# Changing an antibody interface against a flavodoxin domain-containing protein

The target was a flavodoxin domain-containing protein from an Oscillospiraceae bacterium, possibly one domain of a longer chain.

Target sequence: MKIKMRVLTATNKGKLLSIADMIAAEKSNYKADIIPPAYPCETERLVVIIATAAAKYSTATEIFCKNMNKSQAQNVAFIIDGDKEKAQQLIDWVKSAGANVCENVLYINGGLPFKFMKKVSDAEKAQVNEWLESVLKAMA

The site centred on a long loop and a neighbouring helix, and the binder was an antibody Fv.

Starting design: VH: EVQLVQSGAEVKKPGESLRISCKGSGYTYDNYYISWVRQMPGKGLEWMGRIHMSVGRTNYSPSFQGHVTLSADKSISTAYLQWSSLKASDTAIYYCARIDTRNGEISQSWGQGTLVTVSS VL: DIQMTQSPSSLSASVGDRVTITCRASQSVRHYLNWYQQKPGKAPKLLIYAAIVLASGVPSRFSGRLSGTDFTLTISSLQPEDFATYYCQQLYSRVHTFGQGTKVEIK

The target's loop included Tyr30 through Glu42, and its helix Thr59 through Asn67. Numbering is sequential along each chain; binder residues are marked VH or VL, and unmarked residues belong to the target. All structures and binding changes below were computed, not observed.

Each variant was made from the best design so far and compared with it. Changes were carried forward only when predicted binding improved.

## 1. VH I99K + VH N103L

In CDR-H3, VH Ile99 rested against target Ala38, while VH Asn103 had no consistent contact. The predicted binding outlook was strongly negative. No reliable pose emerged. Placing a charge against alanine's methyl group may have been costly, although the leucine could also have contributed.

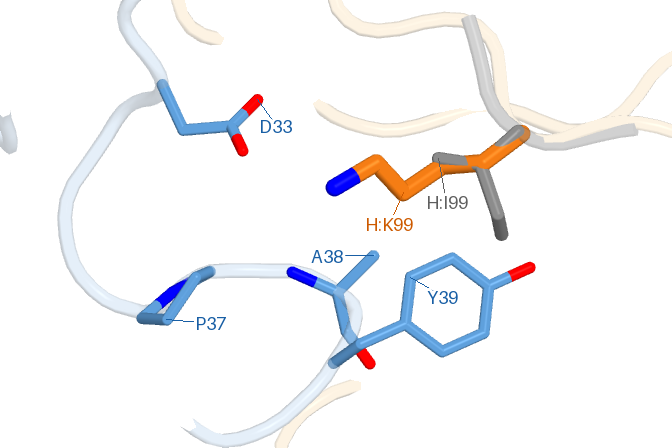
VH I99K is overlaid on the earlier pose near target Ala38 and Tyr39, with the old side chain gray, the new one orange and target residues blue. Throughout, dashed lines are the polar contacts of just the one model drawn; the text goes by what most predictions agree on, which may be fewer bonds.

## 2. VL R30K + VL Y32H

In CDR-L1, VL Arg30 hydrogen-bonded to target Asn67; VL Tyr32 lay against Pro40 and hydrogen-bonded to Gln72. The pair seemed to hurt predicted binding badly. Both replacements still touched the target, and VL Leu91 met Pro40, but both hydrogen bonds vanished. The shorter side chains probably could not reach their partners in the same way.

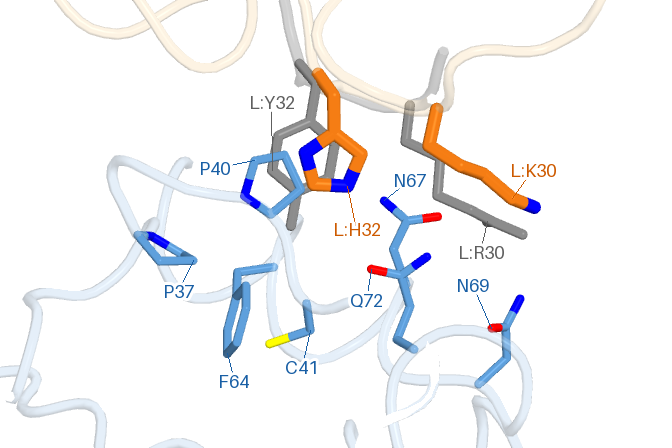
VL R30K + VL Y32H is shown with target Pro40, Asn67 and Gln72.

## 3. VH D30T + VL H96N

VH Asp30 had no consistent target contact, and VL His96 only grazed Tyr39. The pair was predicted to be an improvement and was carried forward. Neither new residue held a steady contact, but VH His52 gained packing and a hydrogen bond with Tyr39, and VH Val55 met Tyr30. The benefit was presumably indirect and could not be assigned to either change.

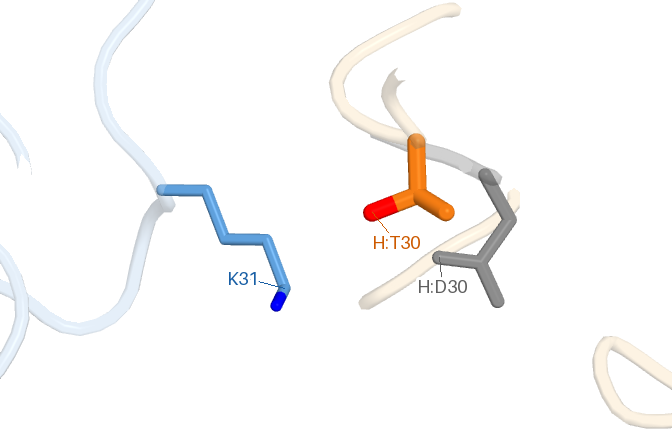
VH D30T is shown near target Lys31, with the old binder overlaid on the new pose.

## 4. VH Y33H + VH V55I

VH Tyr33 lay against target Tyr39, and VH Val55 against Tyr30. The computed outlook for binding was much poorer. Neither replacement kept its contact, the pose shifted, and VH His52 lost Tyr39. Histidine's smaller, more polar ring may have covered Tyr39 poorly, or the larger isoleucine may have displaced the binder.

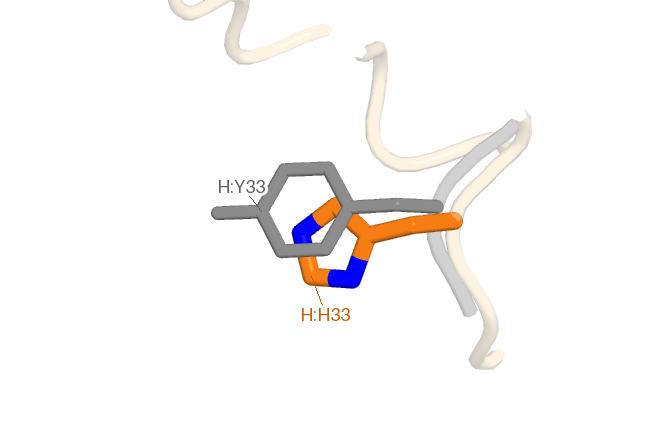
VH Y33H is shown with the old binder overlaid on the new pose and no target residue close enough to draw.

## 5. VH T101A + VL Y32S

VH Thr101 brushed the target loop around Asp33 to Ala38. VL Tyr32 contacted Pro40, Asn67 and Gln72, hydrogen-bonding to the last. These changes appeared to weaken modelled binding greatly. The binder could not be placed confidently. Both side chains shrank, and losing the well-connected tyrosine ring was plausibly the greater cost.

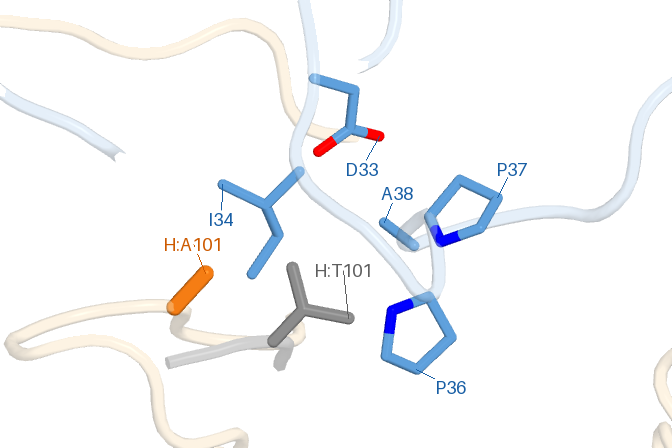
VH T101A is shown beside target Asp33, Ile34, Pro36, Pro37 and Ala38.

## 6. VL Y32S + VL Y49P

VL Tyr32 bridged target Pro40, Asn67 and Gln72, while the framework residue VL Tyr49 just reached Ala60. This variant was a large predicted setback, again without a dependable pose. The recurrence cast suspicion on the serine, though proline, which restricts the backbone, could separately have distorted the approach to CDR-L2.

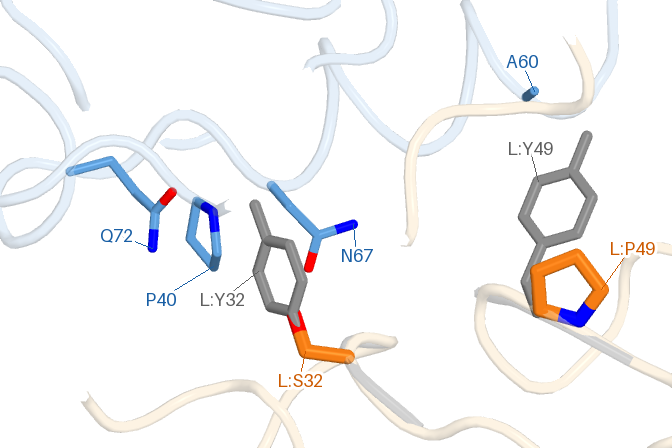
VL Y32S + VL Y49P is overlaid on the earlier pose near target Pro40, Ala60, Asn67 and Gln72.

## 7. VH Y33W + VL H31Y

VH Tyr33 touched target Tyr39. VL His31 sat against Ile63 and hydrogen-bonded to Asn67. The predicted outlook was sharply negative. Tryptophan kept Tyr39, and the new tyrosine met Pro36, Ile63 and Phe64, but the pose moved and VL position 31 lost Asn67. The larger rings apparently gained nonpolar contact at the expense of well-placed hydrogen bonds.

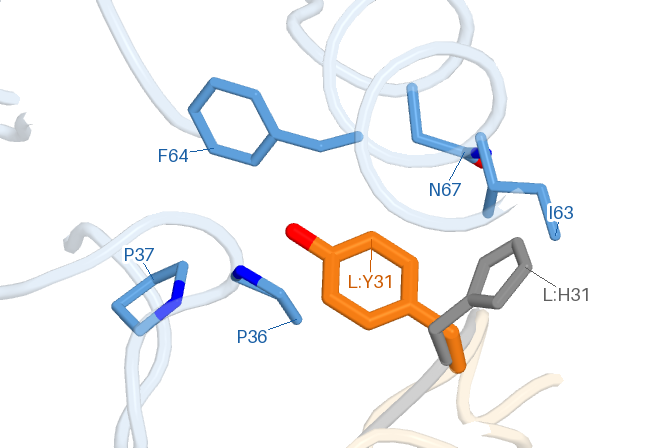
VL H31Y is shown near target Ile63, Phe64 and Asn67, with the old binder overlaid on the new pose.

## 8. VH Y33N + VL I52A

VH Tyr33 covered target Tyr39, and VL Ile52 in CDR-L2 leaned on Ile63. The changes seemed very harmful to computed binding. The resulting pose was too uncertain to interpret. Each removed nonpolar surface, so the loop and helix may have lost support together.

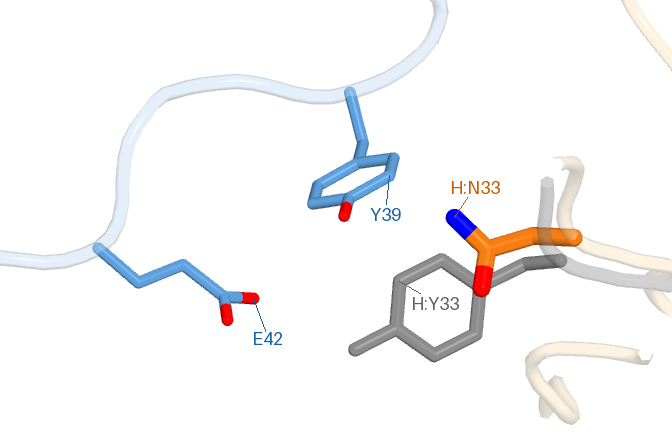
VH Y33N is overlaid on the earlier pose near target Tyr39 and Glu42.

## 9. VL R30K + VL Y32R

VL Arg30 hydrogen-bonded to target Asn67 and the Lys66 backbone, while VL Tyr32 spanned Pro40, Asn67 and Gln72. The pair was expected to be a major setback for binding. No trustworthy pose resulted. Lysine offers fewer hydrogen-bonding options than arginine, and a flexible, charged arginine probably substituted poorly for a ring against proline.

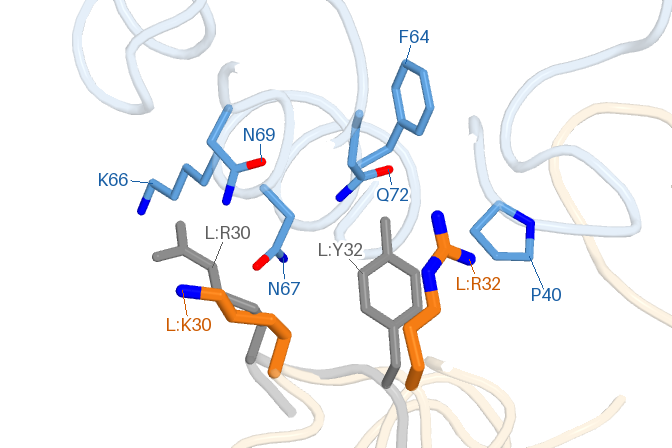
VL R30K + VL Y32R is shown with target Pro40, Lys66, Asn67 and Gln72.

## 10. VH V55I + VH T101V

VH Val55 contacted target Tyr30, and VH Thr101 lightly touched the loop. The modelled binding outlook was negative. Isoleucine met Asn29 instead, valine pressed against Asp33 and Ile34, and VH Asn31 lost a hydrogen bond to the Lys31 backbone. The pose shifted, as with the earlier V55I variant, suggesting that extra bulk there fitted poorly.

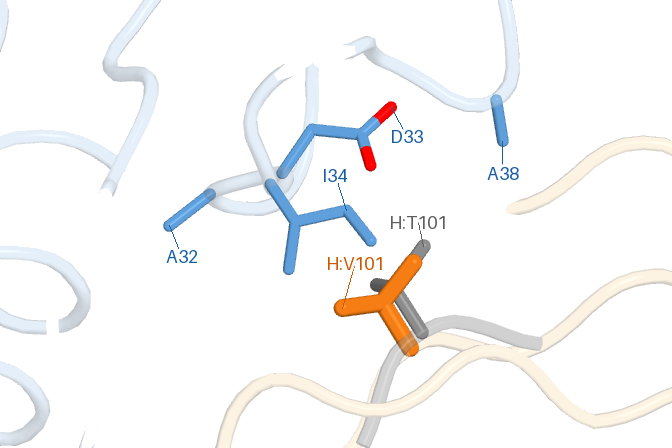
VH T101V is shown near target Asp33 and Ile34, with the old binder overlaid on the new pose.

## 11. VH I106Q + VL V53I

VH Ile106 rested on target Pro36, and VL Val53 skimmed Thr59 and Ile63. The pair seemed to help predicted binding and was carried forward. Glutamine contacted Ala38, and the longer isoleucine reached Ala60. VH Arg102 now touched Leu17, formed a salt bridge with Asp21 and hydrogen-bonded to the Ala32 backbone. These gains apparently outweighed losses, including the VH His52 contact with Tyr39, though neither change was tested alone.

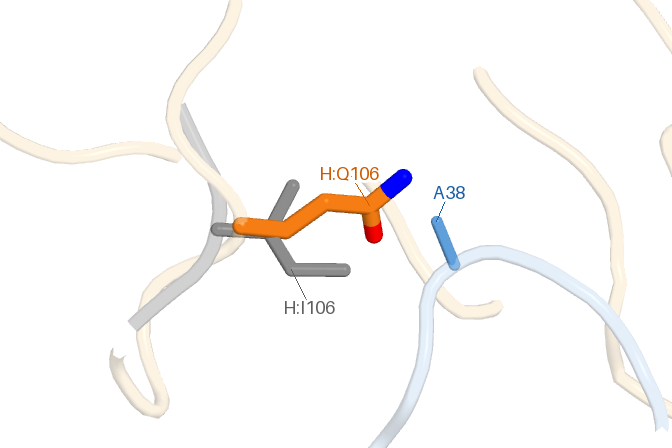
VH I106Q is shown near target Ala38, with the old binder overlaid on the new pose.

## 12. VH Y33R + VH S35T

VH Tyr33 lay against target Tyr39, which VH Ser35 only brushed. The variant was a severe predicted setback. Both contacts persisted, but the arginine came close to target Arg6, and VL Arg94 lost its salt bridge with Glu42. Repulsion between positive charges was a plausible cause.

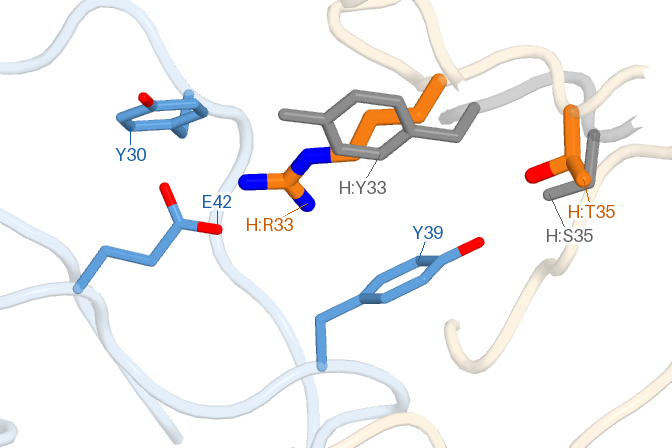
VH Y33R + VH S35T is shown with target Tyr30, Tyr39 and Glu42.

## 13. VH T101V + VL A50I

VH Thr101 now hydrogen-bonded to target Asp33 and contacted Pro37 and Ala38; VL Ala50 grazed Ile63. The computed binding outlook was unfavorable. Valine met Ile34 and Ala38, and isoleucine met Pro36 and Ile63, but VH Arg102 lost Leu17, Asp21 and Ala32. Valine resembles threonine without the hydroxyl, so the added nonpolar contact may not have repaid the lost polar interactions.

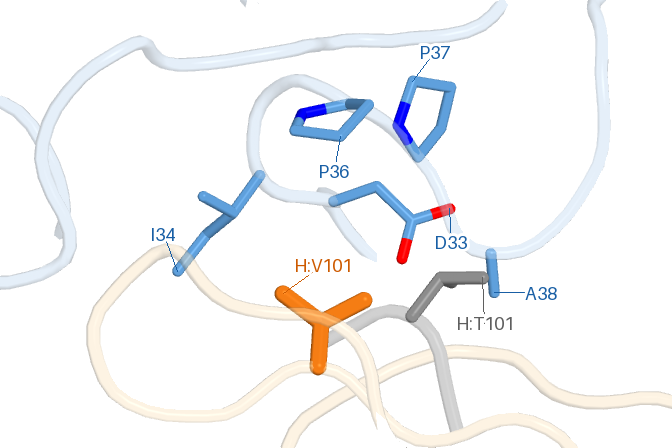
VH T101V is shown with target Asp33, Ile34, Pro37 and Ala38.

## 14. VH Y29F + VH N31K

VH Tyr29 touched target Lys31 and hydrogen-bonded to Asp33, while VH Asn31 lay against Tyr30. The changes appeared to hurt modelled binding. Phenylalanine held no steady contact, the new lysine sat against target Lys31, and VH Thr101 and VH Arg102 lost some packing. The tyrosine hydroxyl may have helped hold this edge in place.

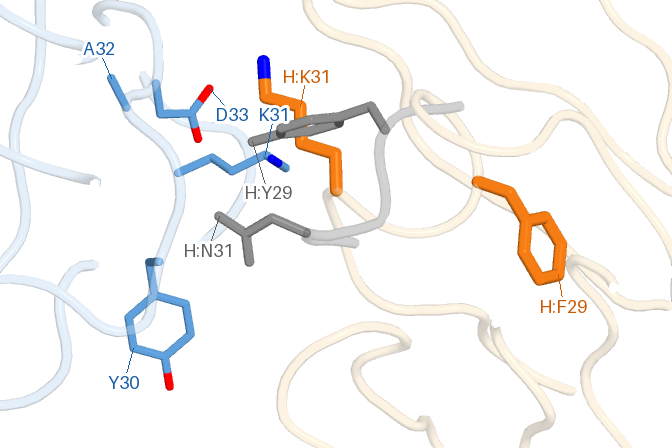
VH Y29F + VH N31K is shown with target Tyr30, Lys31 and Asp33.

## 15. VL I53V + VL N96V

VL Ile53 rested on target Ala60, and VL Asn96 just touched Tyr39. The pair was a large setback for predicted binding. VL Val53 only skimmed Ala60, VL Val96 made no steady contact, and other contacts with Ala38 and Tyr39 were lost. This was consistent with isoleucine's reach being useful, but the second change prevented a clean test.

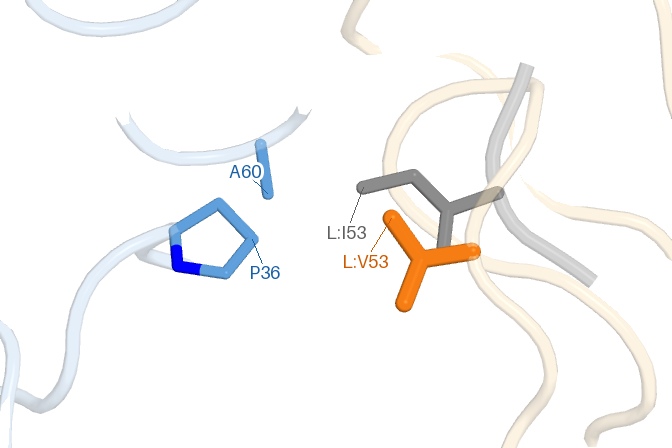
VL I53V is shown with target Pro36 and Ala60.

## 16. VH R102K + VL Y49F

VH Arg102 engaged target Leu17, Asp21, Ala32 and Ile34, and VL Tyr49 lay against Pro36. The predicted outlook was far worse. Lysine merely brushed Ile34, and phenylalanine lost Pro36; new hydrogen bonds elsewhere did not compensate. Charge alone was probably insufficient at VH position 102, where arginine's branched tip could serve several partners, though the lost tyrosine hydroxyl may also have mattered.

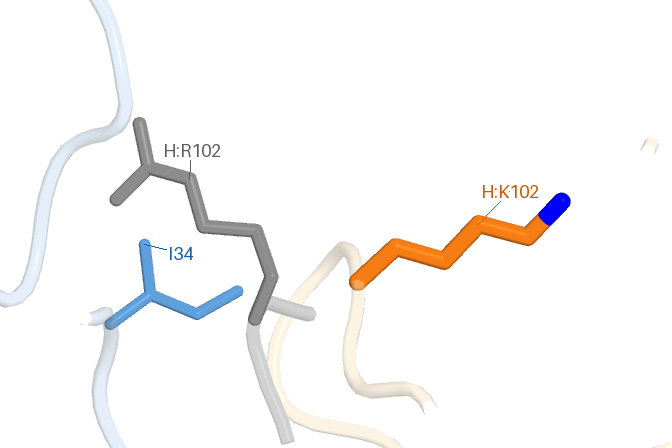
VH R102K is shown near target Ile34, with the old binder overlaid on the new pose.

## The final design and the target's preferences

Variant 11 was the best overall, combining VH D30T + VH I106Q + VL V53I + VL H96N. It had a confidently modelled interface and was predicted to bind far better than the start.

Final design: VH: EVQLVQSGAEVKKPGESLRISCKGSGYTYTNYYISWVRQMPGKGLEWMGRIHMSVGRTNYSPSFQGHVTLSADKSISTAYLQWSSLKASDTAIYYCARIDTRNGEQSQSWGQGTLVTVSS VL: DIQMTQSPSSLSASVGDRVTITCRASQSVRHYLNWYQQKPGKAPKLLIYAAIILASGVPSRFSGRLSGTDFTLTISSLQPEDFATYYCQQLYSRVNTFGQGTKVEIK

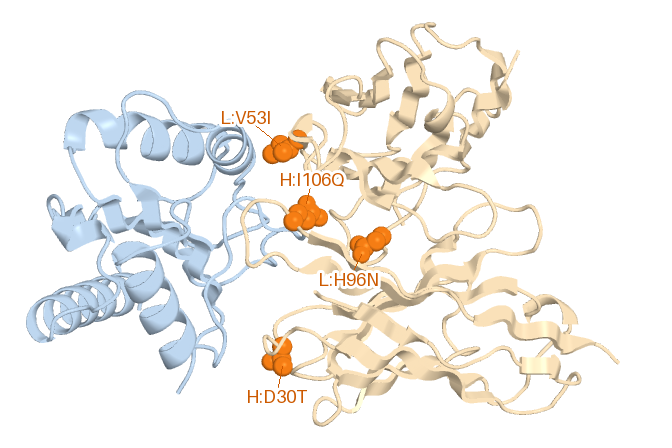
The final complex shows the target in pale blue, the binder in pale orange and the changed side chains as orange spheres.

Because changes came in pairs, preferences at single positions remained inferences. At the centre, the predictions favored covering target Pro36 to Pro40 with tyrosines at VH 33, VL 32 and VL 49, alongside VH Ile99 and VH Gln106. Along the helix, they favored isoleucines at VL 52 and VL 53, with VL Arg30 and VL His31 meeting Asn67.

Around this core, they favored precise polar partners: the hydroxyls of VH Tyr29 and VH Thr101 for Asp33, VH Arg102 for Asp21, and VH Arg50 and VL Arg94 for Glu42. They argued against shrinking or enlarging the central rings, exchanging contacting arginines for lysines, adding positive charge near Ala38 or Arg6, and trading well-placed hydrogen bonds for nonpolar bulk.